The starting design was an 86-residue minibinder that laid its β-strands across helices and loops of its target, a STAS domain-containing protein from Streptomyces.

Target sequence: MDNDGVRVLPDEDDARVIVCRGELDMDTLAPLTAAVQRAVAHPDSRRIIIDVADVSFADSSMLNLLLAAHRSARLVLAGPLQKQFVRLLETTGANSILTIADSLPTARTLPLG

Starting binder sequence: GPTDEEIIEAAVDYLKEHKKELKVKRFDPDRPNAASVFLDKYGQLLVYLAIIDSKGKKRSVVLQYDYDPDVSPKDLKVKKVVADFR

Here is the predicted structure of the unmutated complex.
Amino acid sequence: MDNDGVRVLPDEDDARVIVCRGELDMDTLAPLTAAVQRAVAHPDSRRIIIDVADVSFADSSMLNLLLAAHRSARLVLAGPLQKQFVRLLETTGANSILTIADSLPTARTLPLG
Amino acid sequence: GPTDEEIIEAAVDYLKEHKKELKVKRFDPDRPNAASVFLDKYGQLLVYLAIIDSKGKKRSVVLQYDYDPDVSPKDLKVKKVVADFR
Repeated sequence: MDNDGVRVLPDEDDARVIVCRGELDMDTLAPLTAAVQRAVAHPDSRRIIIDVADVSFADSSMLNLLLAAHRSARLVLAGPLQKQFVRLLETTGANSILTIADSLPTARTLPLG
Repeated sequence: GPTDEEIIEAAVDYLKEHKKELKVKRFDPDRPNAASVFLDKYGQLLVYLAIIDSKGKKRSVVLQYDYDPDVSPKDLKVKKVVADFR
């Protein structure tokens, strides 16, 4: 994993993939925010995938980032989600807004409206 | 229907009215992206608010509503308030 916990994978024709890990809250979110903002600004008709399989904690600021990205782009979260993250999404109801795949390979192919 | 600004104002008023129950000191408008409104395709409305909690810590909350565009934001019923977990 890169030293800041966020890694943008090499560009591919079907998706822009951002991998993040660890604890994501308002104190740690800036690198992910920057990566997402860049991806949204230059989508090239690609989906944007945030791979969150190694995210051990997410707070409402992370959720706000994801919801804003969803509004601005074809966003997919690639899981599997860890328990705390599942709880955040289910408790807030954000799982009814966000598109969530159970793996990165699935996230690349999941139908998007 | 109501604007995002009207919905946010109503949500902030809800926090003021329930400060003790929610352990909220105030809404924190000076934080980046301090307030956001999201509506899903099933009519669930989510309002994100950056707050200062009763202990003075920077936190955030999400208010969850069943949305009805014909109802004034102040009259929408809050189903749930979810605070940050940790």

Every structure and binding outcome described here was computed rather than measured.

On binder strand 2, F38 rested against target L67, A68 and R71, while S36 and D40 hydrogen-bonded to target N64 and S96, respectively. On strand 3, Y48 covered target S60, S61 and N64. Strands 4 and 5 approached target T92, and binder loops reached target M26 and F57. Both chains have a serine at position 60, so these need keeping apart.

In trial 1, V82Y rendered the binder stickier toward the target in the prediction. On strand 5, valine had touched target T91 and T92. The larger tyrosine kept both and reached L88, probably burying more nonpolar surface. This variant became the baseline, the design on which further mutations were made.

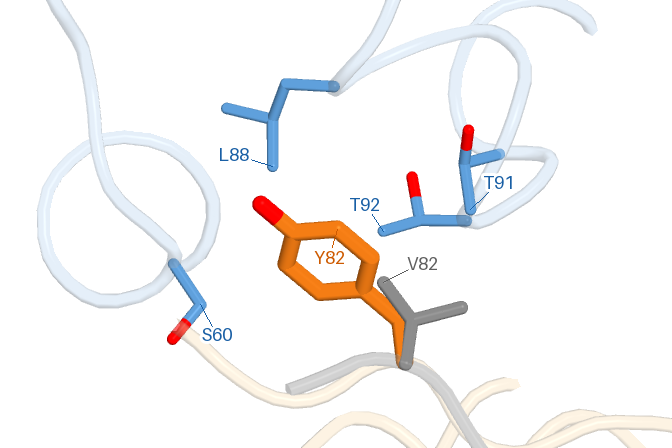
V82Y is shown with target S60, L88, T91 and T92, with the old side chain gray, the new one orange and target residues blue. These views use one predicted model apiece and draw its polar contacts as dashes; some don't hold up in repeat predictions, and the text doesn't count them.

In trial 2, the R59Y/S60V variant had far poorer predicted recognition of the target than the baseline. On strand 4, R59 had grazed target M26, and binder S60 had hydrogen-bonded to target S60. The variant had no reliable pose, and this trial alone could not apportion blame.

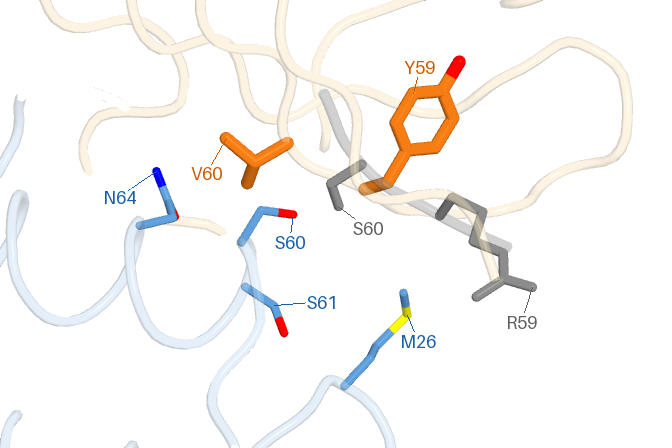
R59Y/S60V is shown with target M26, S60, S61 and N64.

With F38K/R59H in trial 3, the binder was expected to bind far less readily, and it could not be placed with confidence. Putting charged lysine where a ring had covered target L67 and A68 was plausibly costly, but the mutation near target M26 may also have mattered.

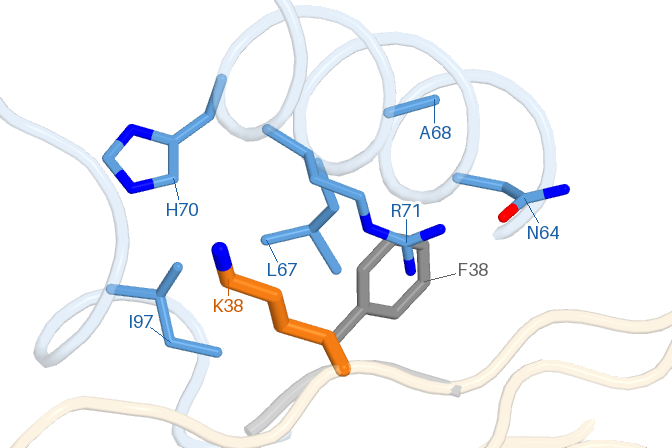
F38K is laid onto the earlier design's pose, beside target L67, A68 and R71.

Trial 4, D84N, greatly weakened predicted binding. This loop aspartate had hydrogen-bonded to target S60 while lying near the like-charged target D59. A neutral amide might have relieved that repulsion, yet no dependable pose emerged, and the contacts do not explain why.

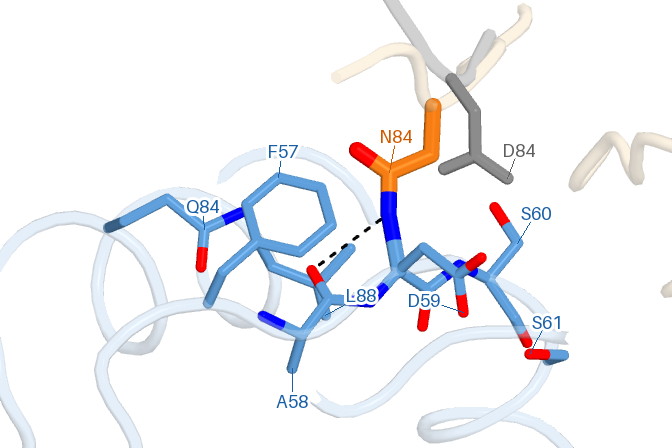
D84N is shown with target F57, D59 and S60.

In trial 5, S60V alone made the modelled binder far less sticky and left its placement uncertain. Valine lacks the hydroxyl of binder S60, so it probably could not keep the hydrogen bond to target S60. This mutation was therefore enough to cause a loss like that in trial 2.

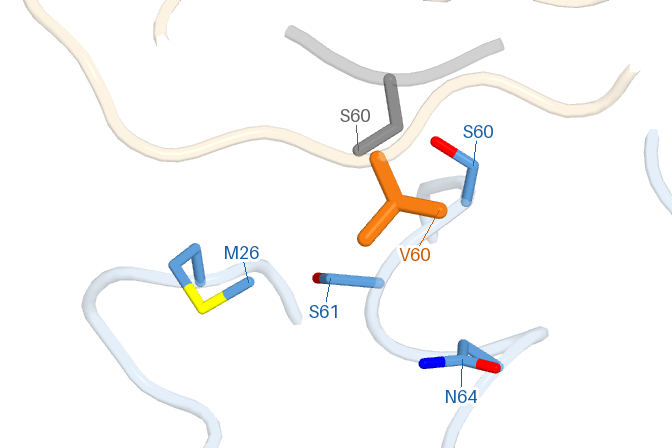
Binder S60V is shown with target M26, S60, S61 and N64.

In trial 6, the Y42H/L46V variant showed poorer computed recognition than the baseline. Loop position 42 only brushed target S96 with either ring. On strand 3, the shorter valine kept target I97 but lost A94, and binder K80 left target T91. Thinner packing may be the reason, although neither mutation was tested alone.

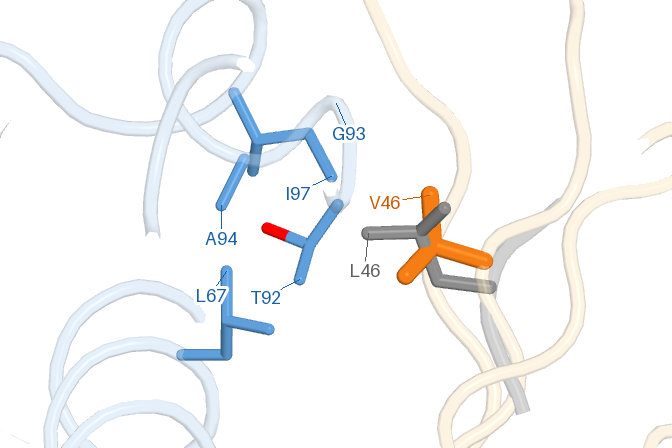
L46V is shown with target T92, A94 and I97.

With D40N in trial 7, the binder was predicted to bind more readily. Asparagine kept the hydrogen bond to target S96 and the contact with I97, and added a bond to the backbone of G93. Unlike aspartate, its side chain can donate to a carbonyl, which may have outweighed binder L46 and K80 parting from target I97 and T91. The baseline became D40N/V82Y.

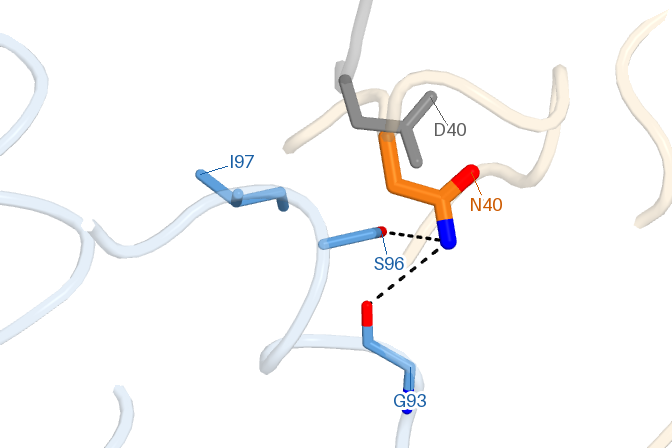
D40N is shown with target G93, S96 and I97.

Trial 8, R31E/R86L, improved predicted binding over the baseline. Loop position 31 lay against target M26 with either charge. At the binder's C-terminus, R86 had formed salt bridges with target E23 and D25 and touched F57, whereas leucine found no lasting partner.

Elsewhere, binder N40 traded its bond to target S96 for one to the T92 backbone, the backbone of binder K41 bonded to S96, and binder Y42 met target G93. Binder L46 and K58 lost packing. The interface seems to have settled differently, but neither mutation can take sole credit. Both joined the baseline.

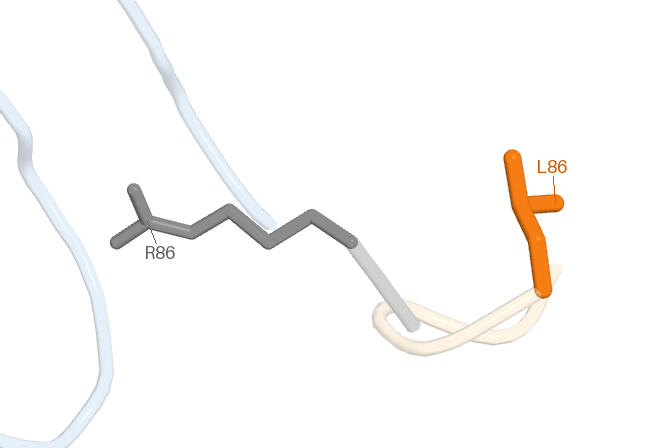
R86L is shown with the old binder laid onto the new pose and no target residue near enough to draw.

In trial 9, F38Q left the binder far less sticky in the model. Glutamine still touched target L67 and R71, and even hydrogen-bonded to the L67 backbone, but it lost A68. A polar bond apparently could not replace a broad ring lying on this helix.

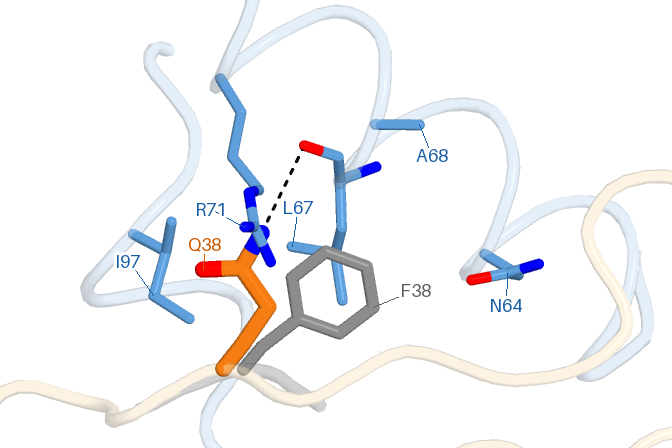
F38Q is shown with target L67, A68 and R71.

In trial 10, the F38G/R59W variant had far poorer predicted recognition, with no trustworthy pose. Glycine removed the side chain that covered target L67, A68 and R71, so the loss fits trial 9. The bulky tryptophan on strand 4 could also have contributed.

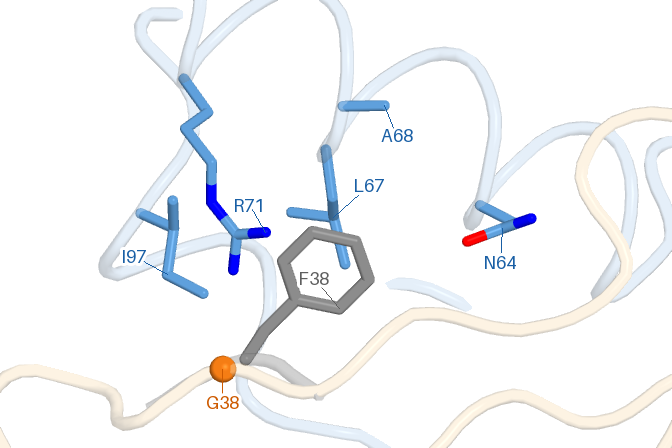
F38G is laid onto the earlier design's pose, beside target L67, A68 and R71.

With V61N in trial 11, the binder was expected to bind far less readily. Either residue only skimmed target S60, but binder S60 lost a bond to the target S61 backbone and replaced binder E31 against target M26. Asparagine suits β-strands less well than valine, so it may have unsettled strand 4.

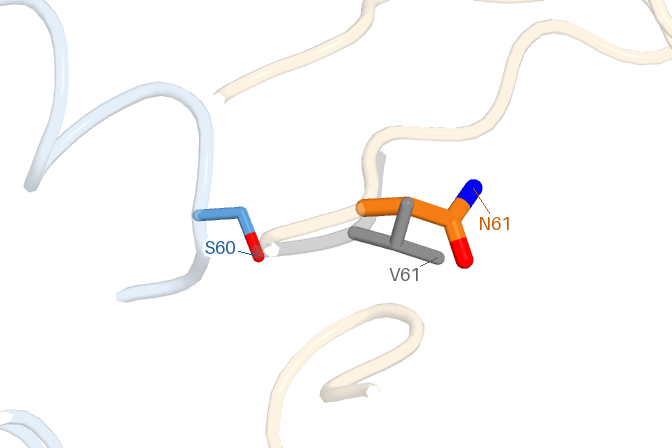
V61N is shown with target S60.

Trial 12, V61I, left predicted binding about unchanged, and the baseline kept its valine. Isoleucine made the same marginal contact with target S60. Together with trial 11, this suggests that a nonpolar, β-branched residue here mainly supports the binder's own structure.

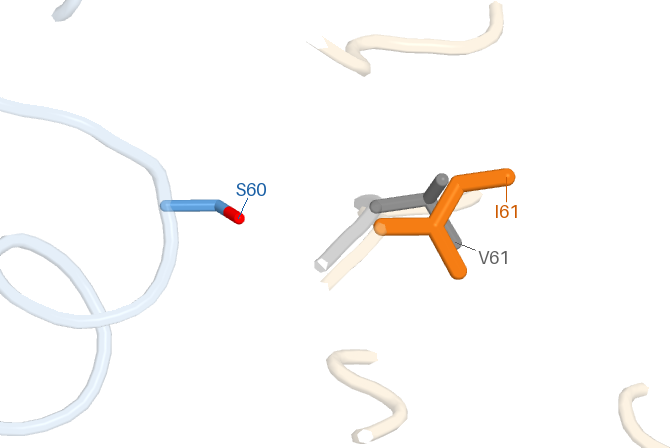
V61I is shown with target S60.

In trial 13, S36N rendered the modelled binder far less sticky. The hydrogen bond from strand 2 to target N64 survived, but binder E31 lost target M26, and binder S60 lost its bond to the target S61 backbone. The larger amide may have kept its partner only by shifting the rest of the sheet.

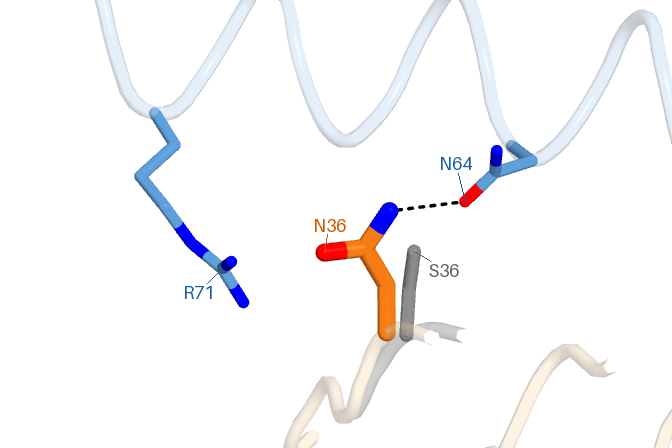
S36N is shown with target N64 and R71.

In trial 14, the R59V variant showed far poorer computed recognition than the baseline. Both side chains hardly reached target M26, so direct contact does not explain it. Binder E31, N33 and N40 lost their links to target M26, N64 and T92, respectively, while the contacts given up in trial 8 returned. The arginine may influence the pose indirectly.

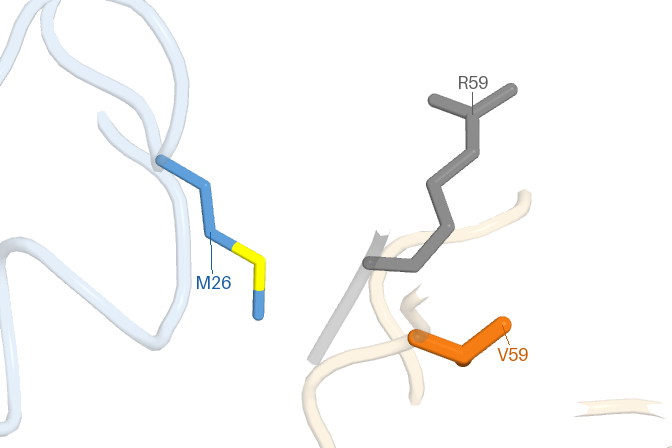
R59V is shown with target M26.

With Y82V in trial 15, the binder was predicted to bind more readily. Tyrosine had been touching target S60, L88 and T92, and valine kept only T92, so the contacts do not account for the gain. This reversed trial 1, suggesting that the intervening mutations had changed what fitted here. Valine returned to the baseline.

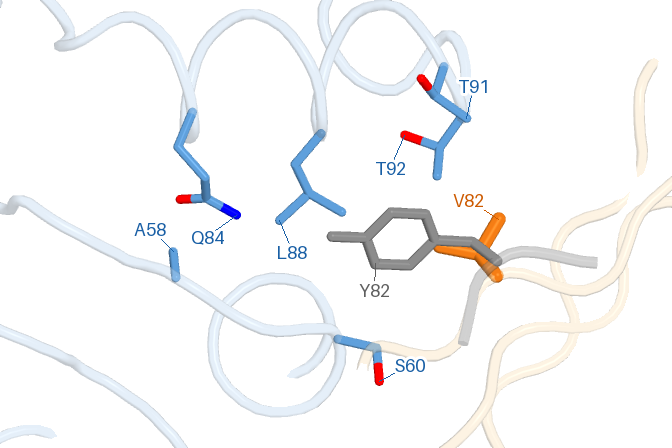
Y82V is shown with target S60, L88, T91 and T92.

Trial 16, D84I, greatly weakened predicted binding. Aspartate had rested on target F57 near D59, whereas isoleucine held no stable contact. Binder N33 also lost target N64, and binder V82 lost target T92. Since asparagine had fared badly too, the carboxylate itself may matter, perhaps by shaping its loop.

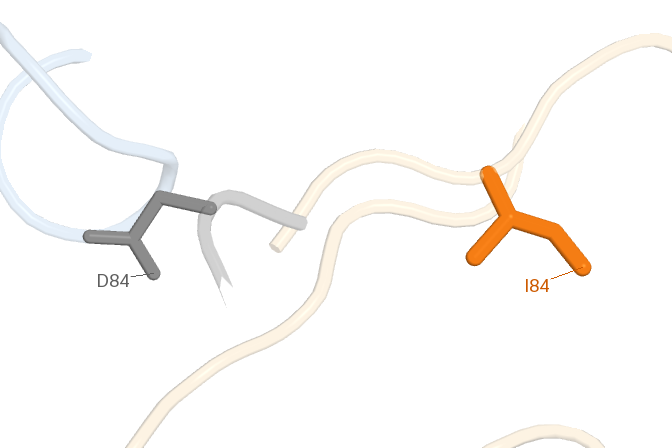
D84I is shown with the old binder laid onto the new pose and no target residue near enough to draw.

The best design overall carried R31E/D40N/R86L and was predicted to bind far better than the start, with a confidently modelled interface.

Final binder sequence: GPTDEEIIEAAVDYLKEHKKELKVKRFDPDEPNAASVFLNKYGQLLVYLAIIDSKGKKRSVVLQYDYDPDVSPKDLKVKKVVADFL

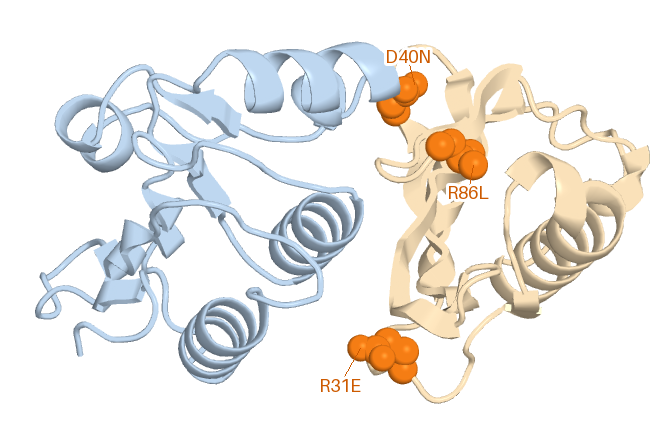
The final complex is shown with the target pale blue, the binder pale orange and side chains that differ from the start as orange spheres.

For this target, the predictions favored an aromatic F38 against target L67, A68 and R71, with small hydroxyl side chains at binder 36 and 60 bonding to target N64 and to S60 and S61, respectively. They preferred an amide to an acid at binder 40, beside the backbone of target T92 and G93. Binder Y48 also carried the interface, although it was never varied. Binder E31 and L86 were favored as a pair, and the better residue at 82 depended on the rest of the design.

The predictions also favored keeping binder R59, D84 and a nonpolar, β-branched residue at 61, however unpromising their contacts looked. They argued against the Y42H/L46V pair, removing the ring at 38, enlarging either serine, or removing the charge at 84 merely because a like charge lay nearby.